# Antibody Fv variants against a Pseudomonas integron gene cassette protein

Target, an integron gene cassette protein from Pseudomonas (possibly one domain of it): MEAVMKLKILALCSLALASTMATAESLSEMYPGPWRSGPSQSITKALAEQGVEGCKKYRYRVAAKSESEFLVYCYRGGDAKSAYMVWPNIHKVLGPYQPDSSL

Starting Fv, with heavy (HC) and light (LC) chains each numbered sequentially: VH: EVQLVQSGAEVKKPGSSVKVSCKASGGTARQYEDSWVRQAPGQGLEWMGGILPVMGNINYAQKFQGRVTITADESTSTAYMELSSLRSEDTAVYYCARLEVSWDALSVSWGQGTLVTVSS VL: NFMLTQPHSVSESPGKTVTISCTRSSGNIAHGGVLWYQQRPGSAPTTVIYRNDKRPSGVPDRFSGSIDSSSNSASLTISGLKTEDEADYYCQSDDRSTQQTVFGGGTKLTVL

Co-folded model of the target and the binder:
Amino acid sequence: MEAVMKLKILALCSLALASTMATAESLSEMYPGPWRSGPSQSITKALAEQGVEGCKKYRYRVAAKSESEFLVYCYRGGDAKSAYMVWPNIHKVLGPYQPDSSL
Amino acid sequence: EVQLVQSGAEVKKPGSSVKVSCKASGGTARQYEDSWVRQAPGQGLEWMGGILPVMGNINYAQKFQGRVTITADESTSTAYMELSSLRSEDTAVYYCARLEVSWDALSVSWGQGTLVTVSS
Amino acid sequence: NFMLTQPHSVSESPGKTVTISCTRSSGNIAHGGVLWYQQRPGSAPTTVIYRNDKRPSGVPDRFSGSIDSSSNSASLTISGLKTEDEADYYCQSDDRSTQQTVFGGGTKLTVL
Repeated sequence: MEAVMKLKILALCSLALASTMATAESLSEMYPGPWRSGPSQSITKALAEQGVEGCKKYRYRVAAKSESEFLVYCYRGGDAKSAYMVWPNIHKVLGPYQPDSSL
Repeated sequence: EVQLVQSGAEVKKPGSSVKVSCKASGGTARQYEDSWVRQAPGQGLEWMGGILPVMGNINYAQKFQGRVTITADESTSTAYMELSSLRSEDTAVYYCARLEVSWDALSVSWGQGTLVTVSS
Repeated sequence: NFMLTQPHSVSESPGKTVTISCTRSSGNIAHGGVLWYQQRPGSAPTTVIYRNDKRPSGVPDRFSGSIDSSSNSASLTISGLKTEDEADYYCQSDDRSTQQTVFGGGTKLTVL
């Protein structure tokens, strides 16, 4: 299961190999969209179990490579205020993080 | 499981800076967070900060805010921690640790540690 | 923002059971996820429990973890103690409100 990685073209001066695909998977490649509006029962439960506050209103994206992994943006006053990565199936939440405005 | 290999031991003078590297190999997790933890001689583990590269997120322990800089170079799979304005009480073993999240589990792997000695 | 308090040391005989506590000073122990690390002298830590009560592959089932919401604490229990279990043990939990990771002070386990 190799992740789709964004190609970053660098001028490499190493012997022999003209190109190296030095890639880092971008957030948009990991969570391509579309945005979906909460609530989702599983996401809401995981957030509550892990003591996440301030996330009554949220939108989420499903990960490209797992239907069990979500990027969640929590909203207050029409703005995304915090971001989380959520795996309801294993009861795991990472965050809070700053929302990426490019998404 | 990821293997974390850190740069070698360093001897530093007070007032200088140190930059420790942590190179990752063999990991398969799509999501991970790198942390830096230090341990002074005979003391416990002390969190210094962490970075989640995919989110561009960096957090520092309040004690080290302003003296520590954590970075990552994803093209070389290497994380860095730089501690400035060194004092003798910064003498410690510095560890990197990686939390990897897979679809059904978590794992935490530790680097071998880097001894930094601060003496005049 | 919170502290995790562990006993400084515990001791017990081979074959017996020991429990190491980890008490959270504020907030809810259930909300940060608890990890437990073993550190033998001269070595880097290794994980023996993650997510409160899960064992990584390769960790014997005599290691177990639990949460007690009424005392706001986590526990590491080691049954059937062996001399190789002699080590320092640290708990860890996260504080989401301040984005800090908190370690307990560590517990030295002596196996007599």

Every structure and binding outcome here comes from computation, and none from experiment.

Step 1. HC M55->L changes a CDR-H2 methionine that rests against target L27, M85 and Y97. Predicted affinity is about the same, so the starting design remains the parent, the best design so far and the base for each new mutation. Leucine reaches the same residues, although the pose shifts and HC E74 leaves target A24. This hydrophobic patch seems to accept either nonpolar side chain.

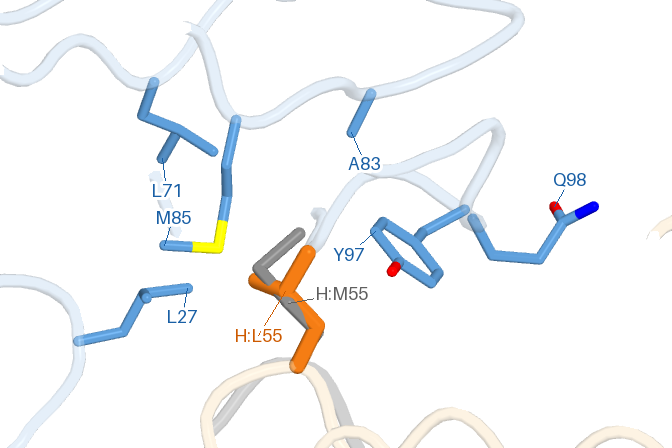
HC M55->L beside target L27, M85 and Y97, with the old side chain gray, the new one orange and target residues blue. Only one of the repeated predictions is pictured each time, with dashes for its possible hydrogen bonds; the discussion ignores those that don't recur across predictions.

Step 2. HC L52->F and HC S102->R are made together. The CDR-H2 leucine lies against target M85 and Y97, while the CDR-H3 serine only grazes target I90. The variant underperforms in silico and is dropped. It has no reliable pose to inspect. Both replacements are bulkier, so crowding is plausible, but neither can be blamed individually.

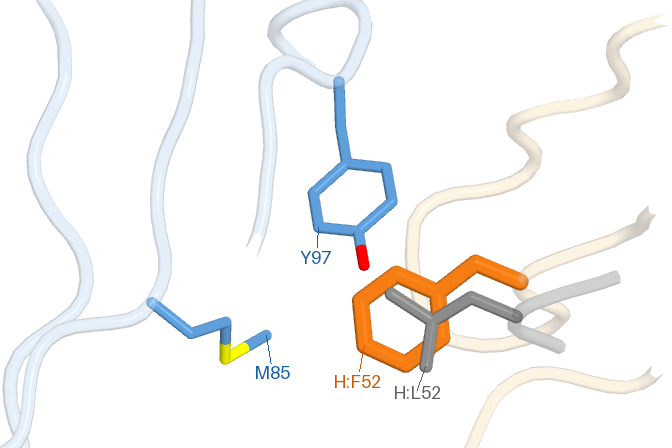
HC L52->F with target M85 and Y97.

Step 3. LC R96->W replaces a CDR-L3 arginine that hydrogen-bonds to the backbone of target Q50, V93 and G95 and leans on target V52 and V93. The modelled interaction gets weaker, and the parent stays. The Fv can no longer be placed with confidence. A rigid indole probably cannot reproduce the spread of hydrogen bonds that arginine offers to backbone carbonyls.

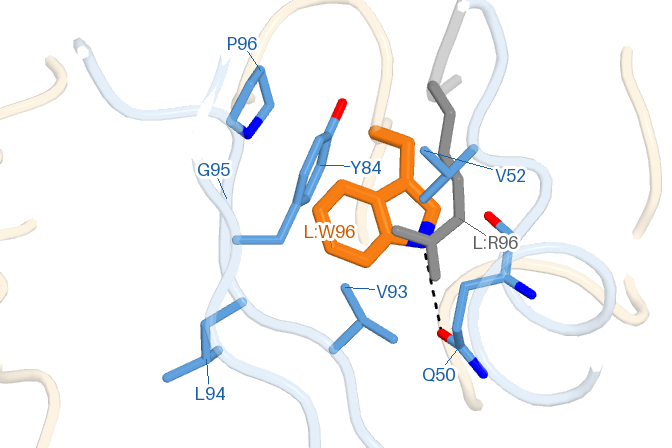
LC R96->W among target Q50, V52, V93 and G95.

Step 4. HC V101->F alters the CDR-H3 valine that sits against W87 on a target strand. This variant is predicted to bind more weakly and is set aside. Its geometry is too uncertain to give contacts, but the space beside the tryptophan may be too small for a phenyl ring.

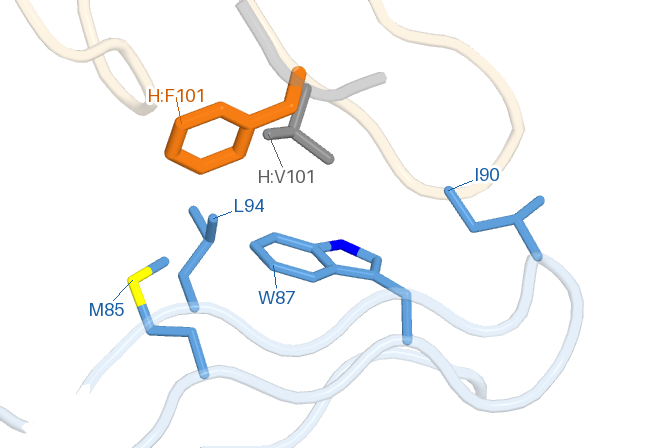
HC V101->F near target M85, W87, I90 and L94.

Step 5. LC R51->Y exchanges a CDR-L2 arginine that hydrogen-bonds to the backbone of target I90 and touches target H91. Predicted affinity hardly moves, and arginine is retained. Tyrosine lies against target K92 instead. Elsewhere, HC R30 and Q31 pick up target E25 and M30 respectively, while HC E74 loses target A24. The gains and losses may cancel.

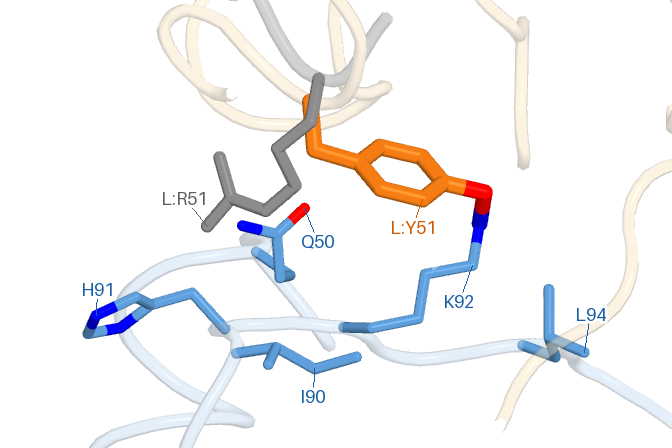
LC R51->Y beside target I90, H91 and K92.

Step 6. HC R30->A and HC Q31->M change neighbours in CDR-H1. The arginine touches target K65 and forms a salt bridge with target E69. The glutamine hydrogen-bonds to target Y31 and E69 and contacts target M85 and W87. In silico the pair performs much like the parent, and it is not adopted. Alanine just brushes target M30, methionine meets target M30, M85 and W87, and LC R51 loses target H91. Either the polar contacts contribute little, or one mutation offsets the other.

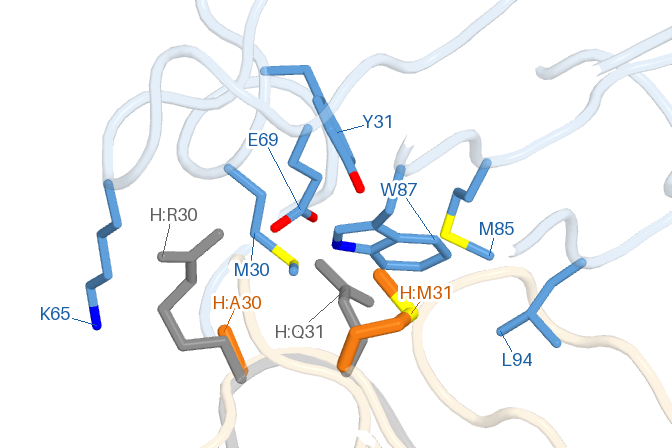
HC R30->A and Q31->M with target M30, K65, E69, M85 and W87.

Step 7. HC Q31->V changes only the glutamine, with its hydrogen bonds to target Y31 and E69 and its packing against target M85 and W87. Predicted affinity is much higher, and this variant becomes the parent. Valine keeps the packing and gives up the hydrogen bonds, while LC R51 again loses target H91. A compact side chain may suit this nonpolar surface, where glutamine's bonds perhaps fail to repay the cost of shedding water. The contacts alone do not explain so large a gain.

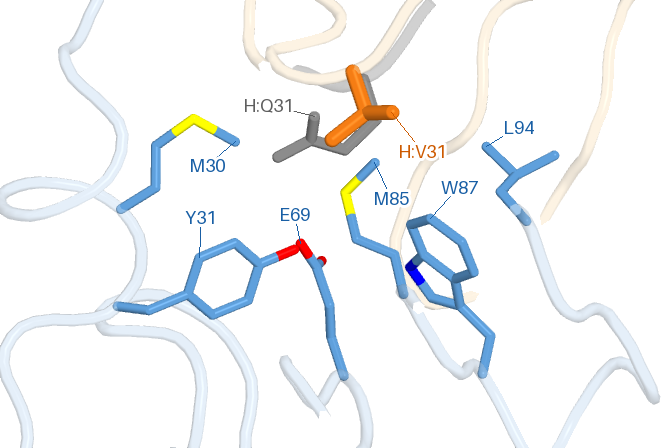
HC Q31->V among target Y31, E69, M85 and W87.

Step 8. LC R96->L replaces the arginine that, in this parent, bonds to the backbone of target Q50, V93 and G95 and touches target V52 and P96. Predicted affinity is lower, so arginine stays. Leucine contacts only target Q50, although LC Q99 gains a hydrogen bond to the backbone of target P96. Taken with the tryptophan result, this suggests that hydrophobic bulk cannot replace arginine's reach and hydrogen-bond donors.

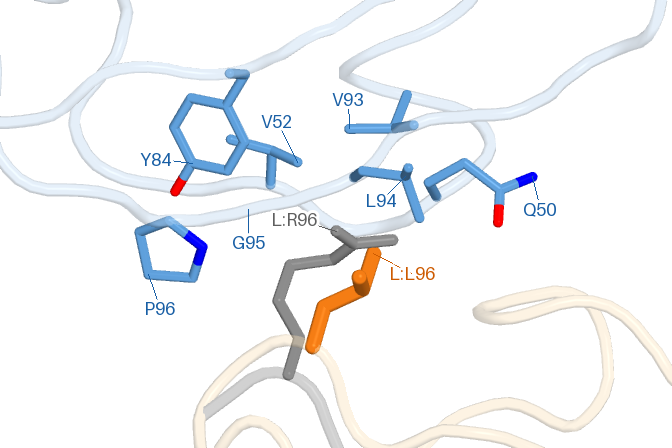
LC R96->L with target Q50, V52, V93, G95 and P96.

Step 9. HC V54->A trims a CDR-H2 valine in contact with target M30 and M85. The modelled interaction is essentially unchanged, and the parent stands. Alanine still reaches target M30, HC M55 gains target L71, and HC L52 loses target M85. The loop appears able to settle around a smaller residue here.

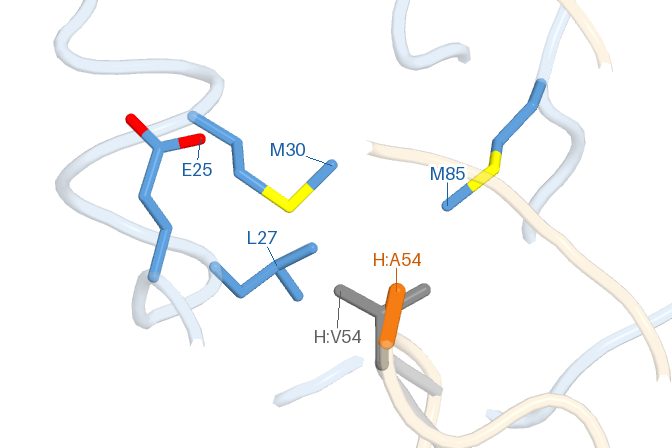
HC V54->A near target L27, M30 and M85.

Step 10. HC V31->E puts a charge where valine meets target M85 and W87. The variant is predicted to bind about as tightly as the parent, which keeps its valine. Glutamate preserves both contacts, adds target M30 and E69, and forms a salt bridge with target K65. Nearby contacts rearrange, with HC R30 moving from target K65 to A24 and E25. The salt bridge may offset the costs of burying a charge and approaching the negative target E69, so valine is not the only workable choice.

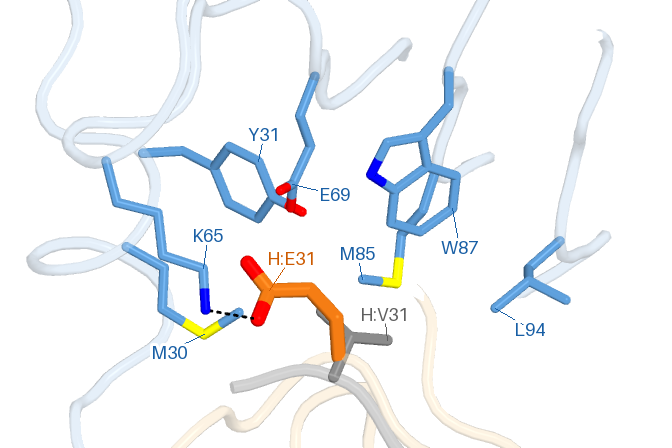
HC V31->E among target M30, K65, E69, M85 and W87.

Step 11. HC M55->K swaps the methionine lying on target L27, M85 and Y97 for a charged side chain of similar length. The modelled interaction gets far weaker, and the mutation is discarded. No dependable structure emerges. Since leucine is tolerated here, the likely problem is placing an ammonium group in a hydrophobic patch.

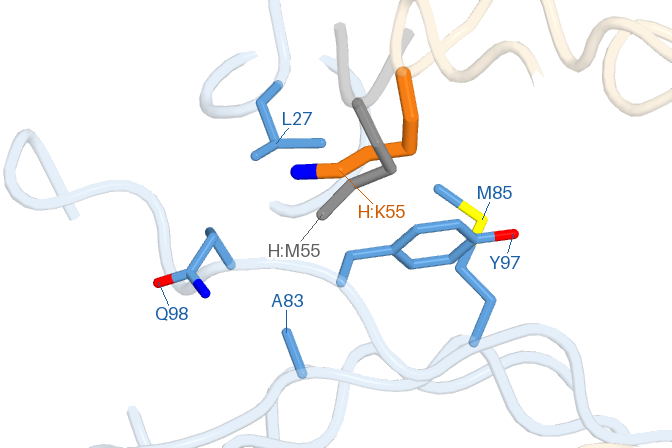
HC M55->K beside target L27, M85 and Y97.

Step 12. HC L52->I substitutes an isomer for the leucine touching target M85 and Y97. It underperforms by a wide margin in silico, and leucine stays. Isoleucine keeps only target Y97, and HC R30, V54 and E74 lose target K65, M85 and A24 respectively. Branching next to the backbone may disturb how the heavy chain sits. Losing this position's contact with target M85 is unlikely to be the whole cause, as that also happens in step 9 without penalty.

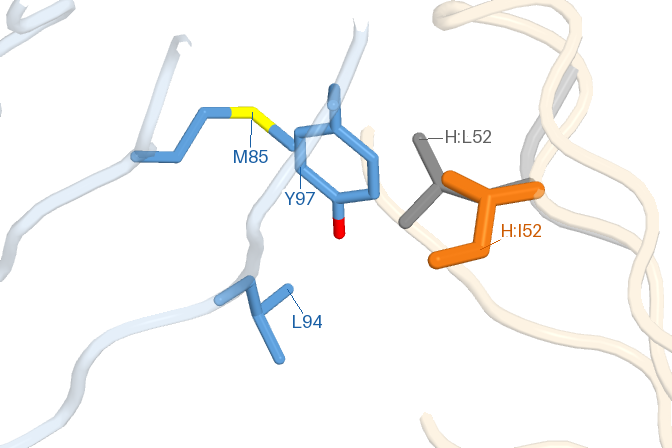
HC L52->I with target M85, L94 and Y97.

Step 13. LC Q99->N shortens a CDR-L3 glutamine that rests on target P96. There is no clear change in predicted affinity, and the parent is kept. Asparagine hydrogen-bonds to the backbone of target P96 in place of the packing contact, apparently an even trade.

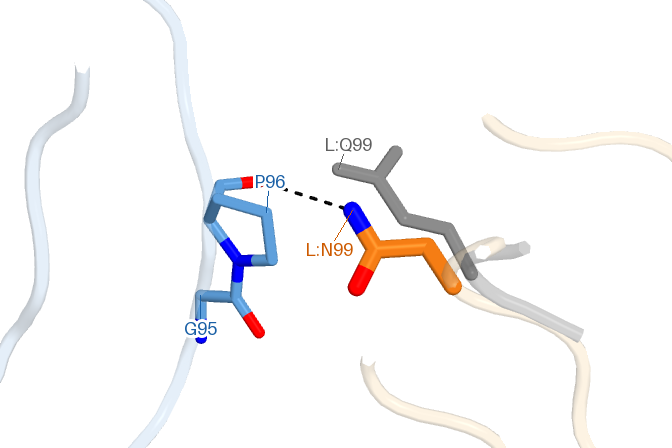
LC Q99->N near target G95 and P96, with the old binder overlaid on the new pose.

Step 14. HC A105->D changes a CDR-H3 alanine that only skims target I90. The variant is predicted to bind more tightly and becomes the parent, now carrying HC V31 and D105. Aspartate has the same marginal contact, so the interface offers no direct explanation. An effect on loop conformation or longer-range electrostatics is possible.

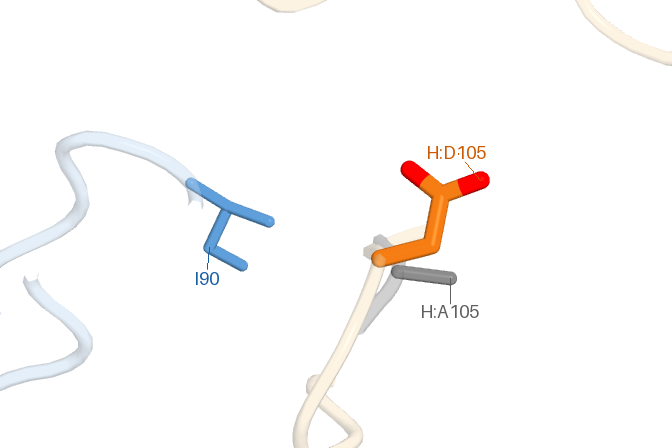
HC A105->D beside target I90.

Step 15. LC A30->Q lengthens a CDR-L1 residue at the fringe of target E49 and Q50, both in a helix. The result is level with the parent in silico and is not carried forward. Glutamine engages those residues no more closely, which suggests that the extra atoms stay largely in solvent.

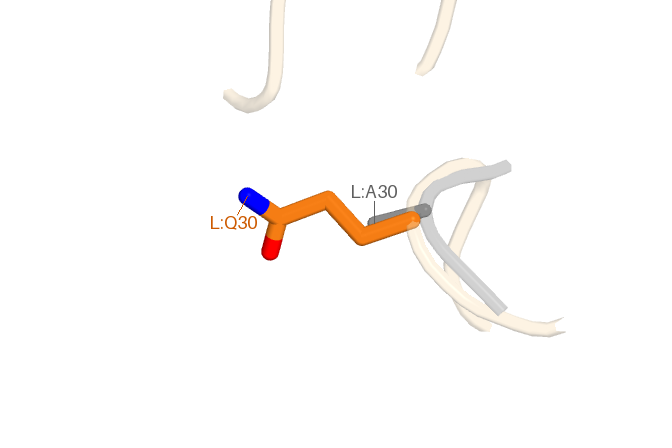
LC A30->Q, with no target residue close enough to be drawn.

Step 16. LC R51->M replaces the arginine that now both touches target I90 and hydrogen-bonds to its backbone. Predicted affinity holds steady, and the parent is unchanged. Methionine loses the bond and makes only glancing contact. As with tyrosine, the result implies that this hydrogen bond adds little.

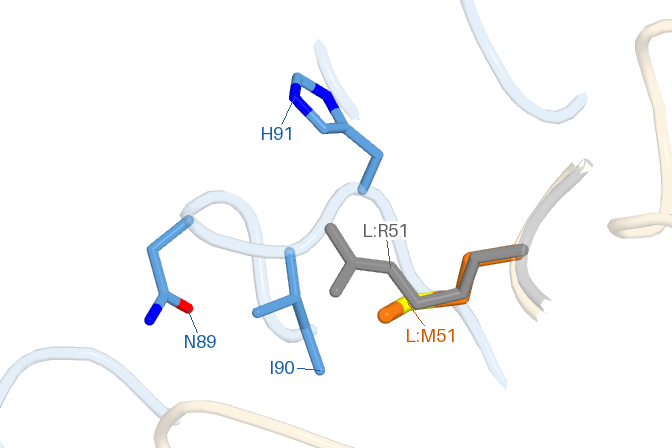
LC R51->M near target N89, I90 and H91.

Step 17. HC W103->P is combined with LC Q99->N. The CDR-H3 tryptophan touches target S66 and has a backbone hydrogen bond with target N89, while the glutamine rests on target P96. The modelled interaction gets stronger, and both mutations enter the parent. Proline keeps target S66 but loses the hydrogen bond. Asparagine meets target G95 and bonds to the backbone of target P96, and HC L106 gains target I90. The neutral result of step 13 points toward proline, which may stiffen the loop in a useful shape, but it is not tested alone and the mutations could cooperate.

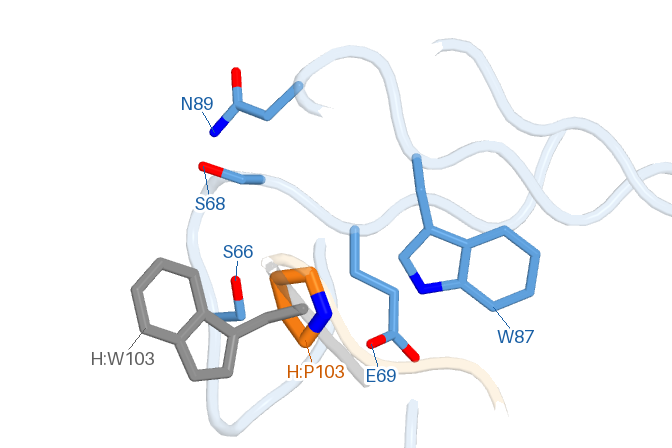
HC W103->P with target S66, W87 and N89.

Step 18. HC S102->T accompanies the reversal LC N99->Q. The serine lightly brushes target W87 and I90, and the asparagine touches target G95 and bonds to the backbone of target P96. Predicted binding is comparable, so neither mutation is kept. Threonine remains peripheral, and glutamine returns to lying against target P96. Unless the changes offset each other, either amide seems to serve at LC position 99.

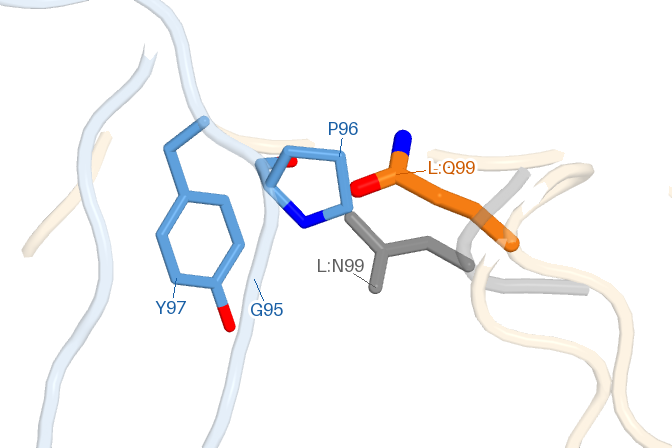
LC N99->Q beside target G95, P96 and Y97.

The best design is the one from step 17, carrying HC Q31->V, HC W103->P, HC A105->D and LC Q99->N. It is predicted to bind far more tightly than the start, and its interface is modelled with confidence.

Final sequence: VH: EVQLVQSGAEVKKPGSSVKVSCKASGGTARVYEDSWVRQAPGQGLEWMGGILPVMGNINYAQKFQGRVTITADESTSTAYMELSSLRSEDTAVYYCARLEVSPDDLSVSWGQGTLVTVSS VL: NFMLTQPHSVSESPGKTVTISCTRSSGNIAHGGVLWYQQRPGSAPTTVIYRNDKRPSGVPDRFSGSIDSSSNSASLTISGLKTEDEADYYCQSDDRSTNQTVFGGGTKLTVL

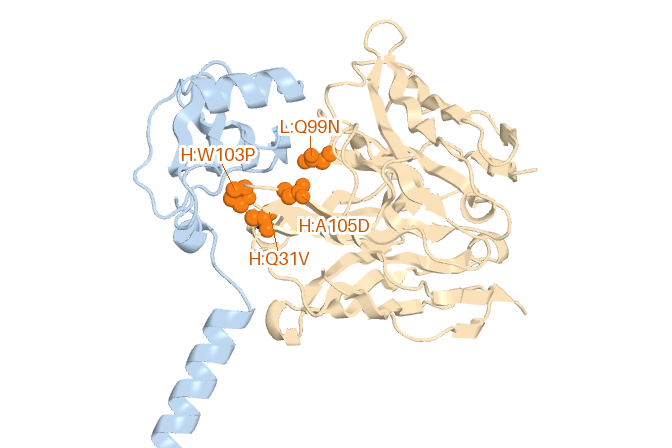
The final complex, with the target pale blue, the binder pale orange and side chains that differ from the start as orange spheres.

The predictions favor closely fitting nonpolar side chains over target L27, M85, W87 and Y97. HC position 52 prefers leucine, position 55 accepts methionine or leucine, and position 101 does better with valine than phenylalanine. At HC position 31, valine ranks well above glutamine, and glutamate, which reaches target K65, does about as well as valine. The main polar anchor appears to be LC R96, whose long side chain donates hydrogen bonds to the backbone of target Q50, V93 and G95.

In CDR-H3, the models favor HC D105, along with HC P103 as tested alongside LC N99, though the reasons remain uncertain. HC position 54 and LC positions 30, 51 and 99 tolerate the substitutions tried. The changes to avoid, on these predictions, are lysine in the hydrophobic patch at HC position 55, isoleucine at HC position 52, extra bulk at HC position 101 or at HC positions 52 and 102 together, and a hydrophobic replacement for LC R96.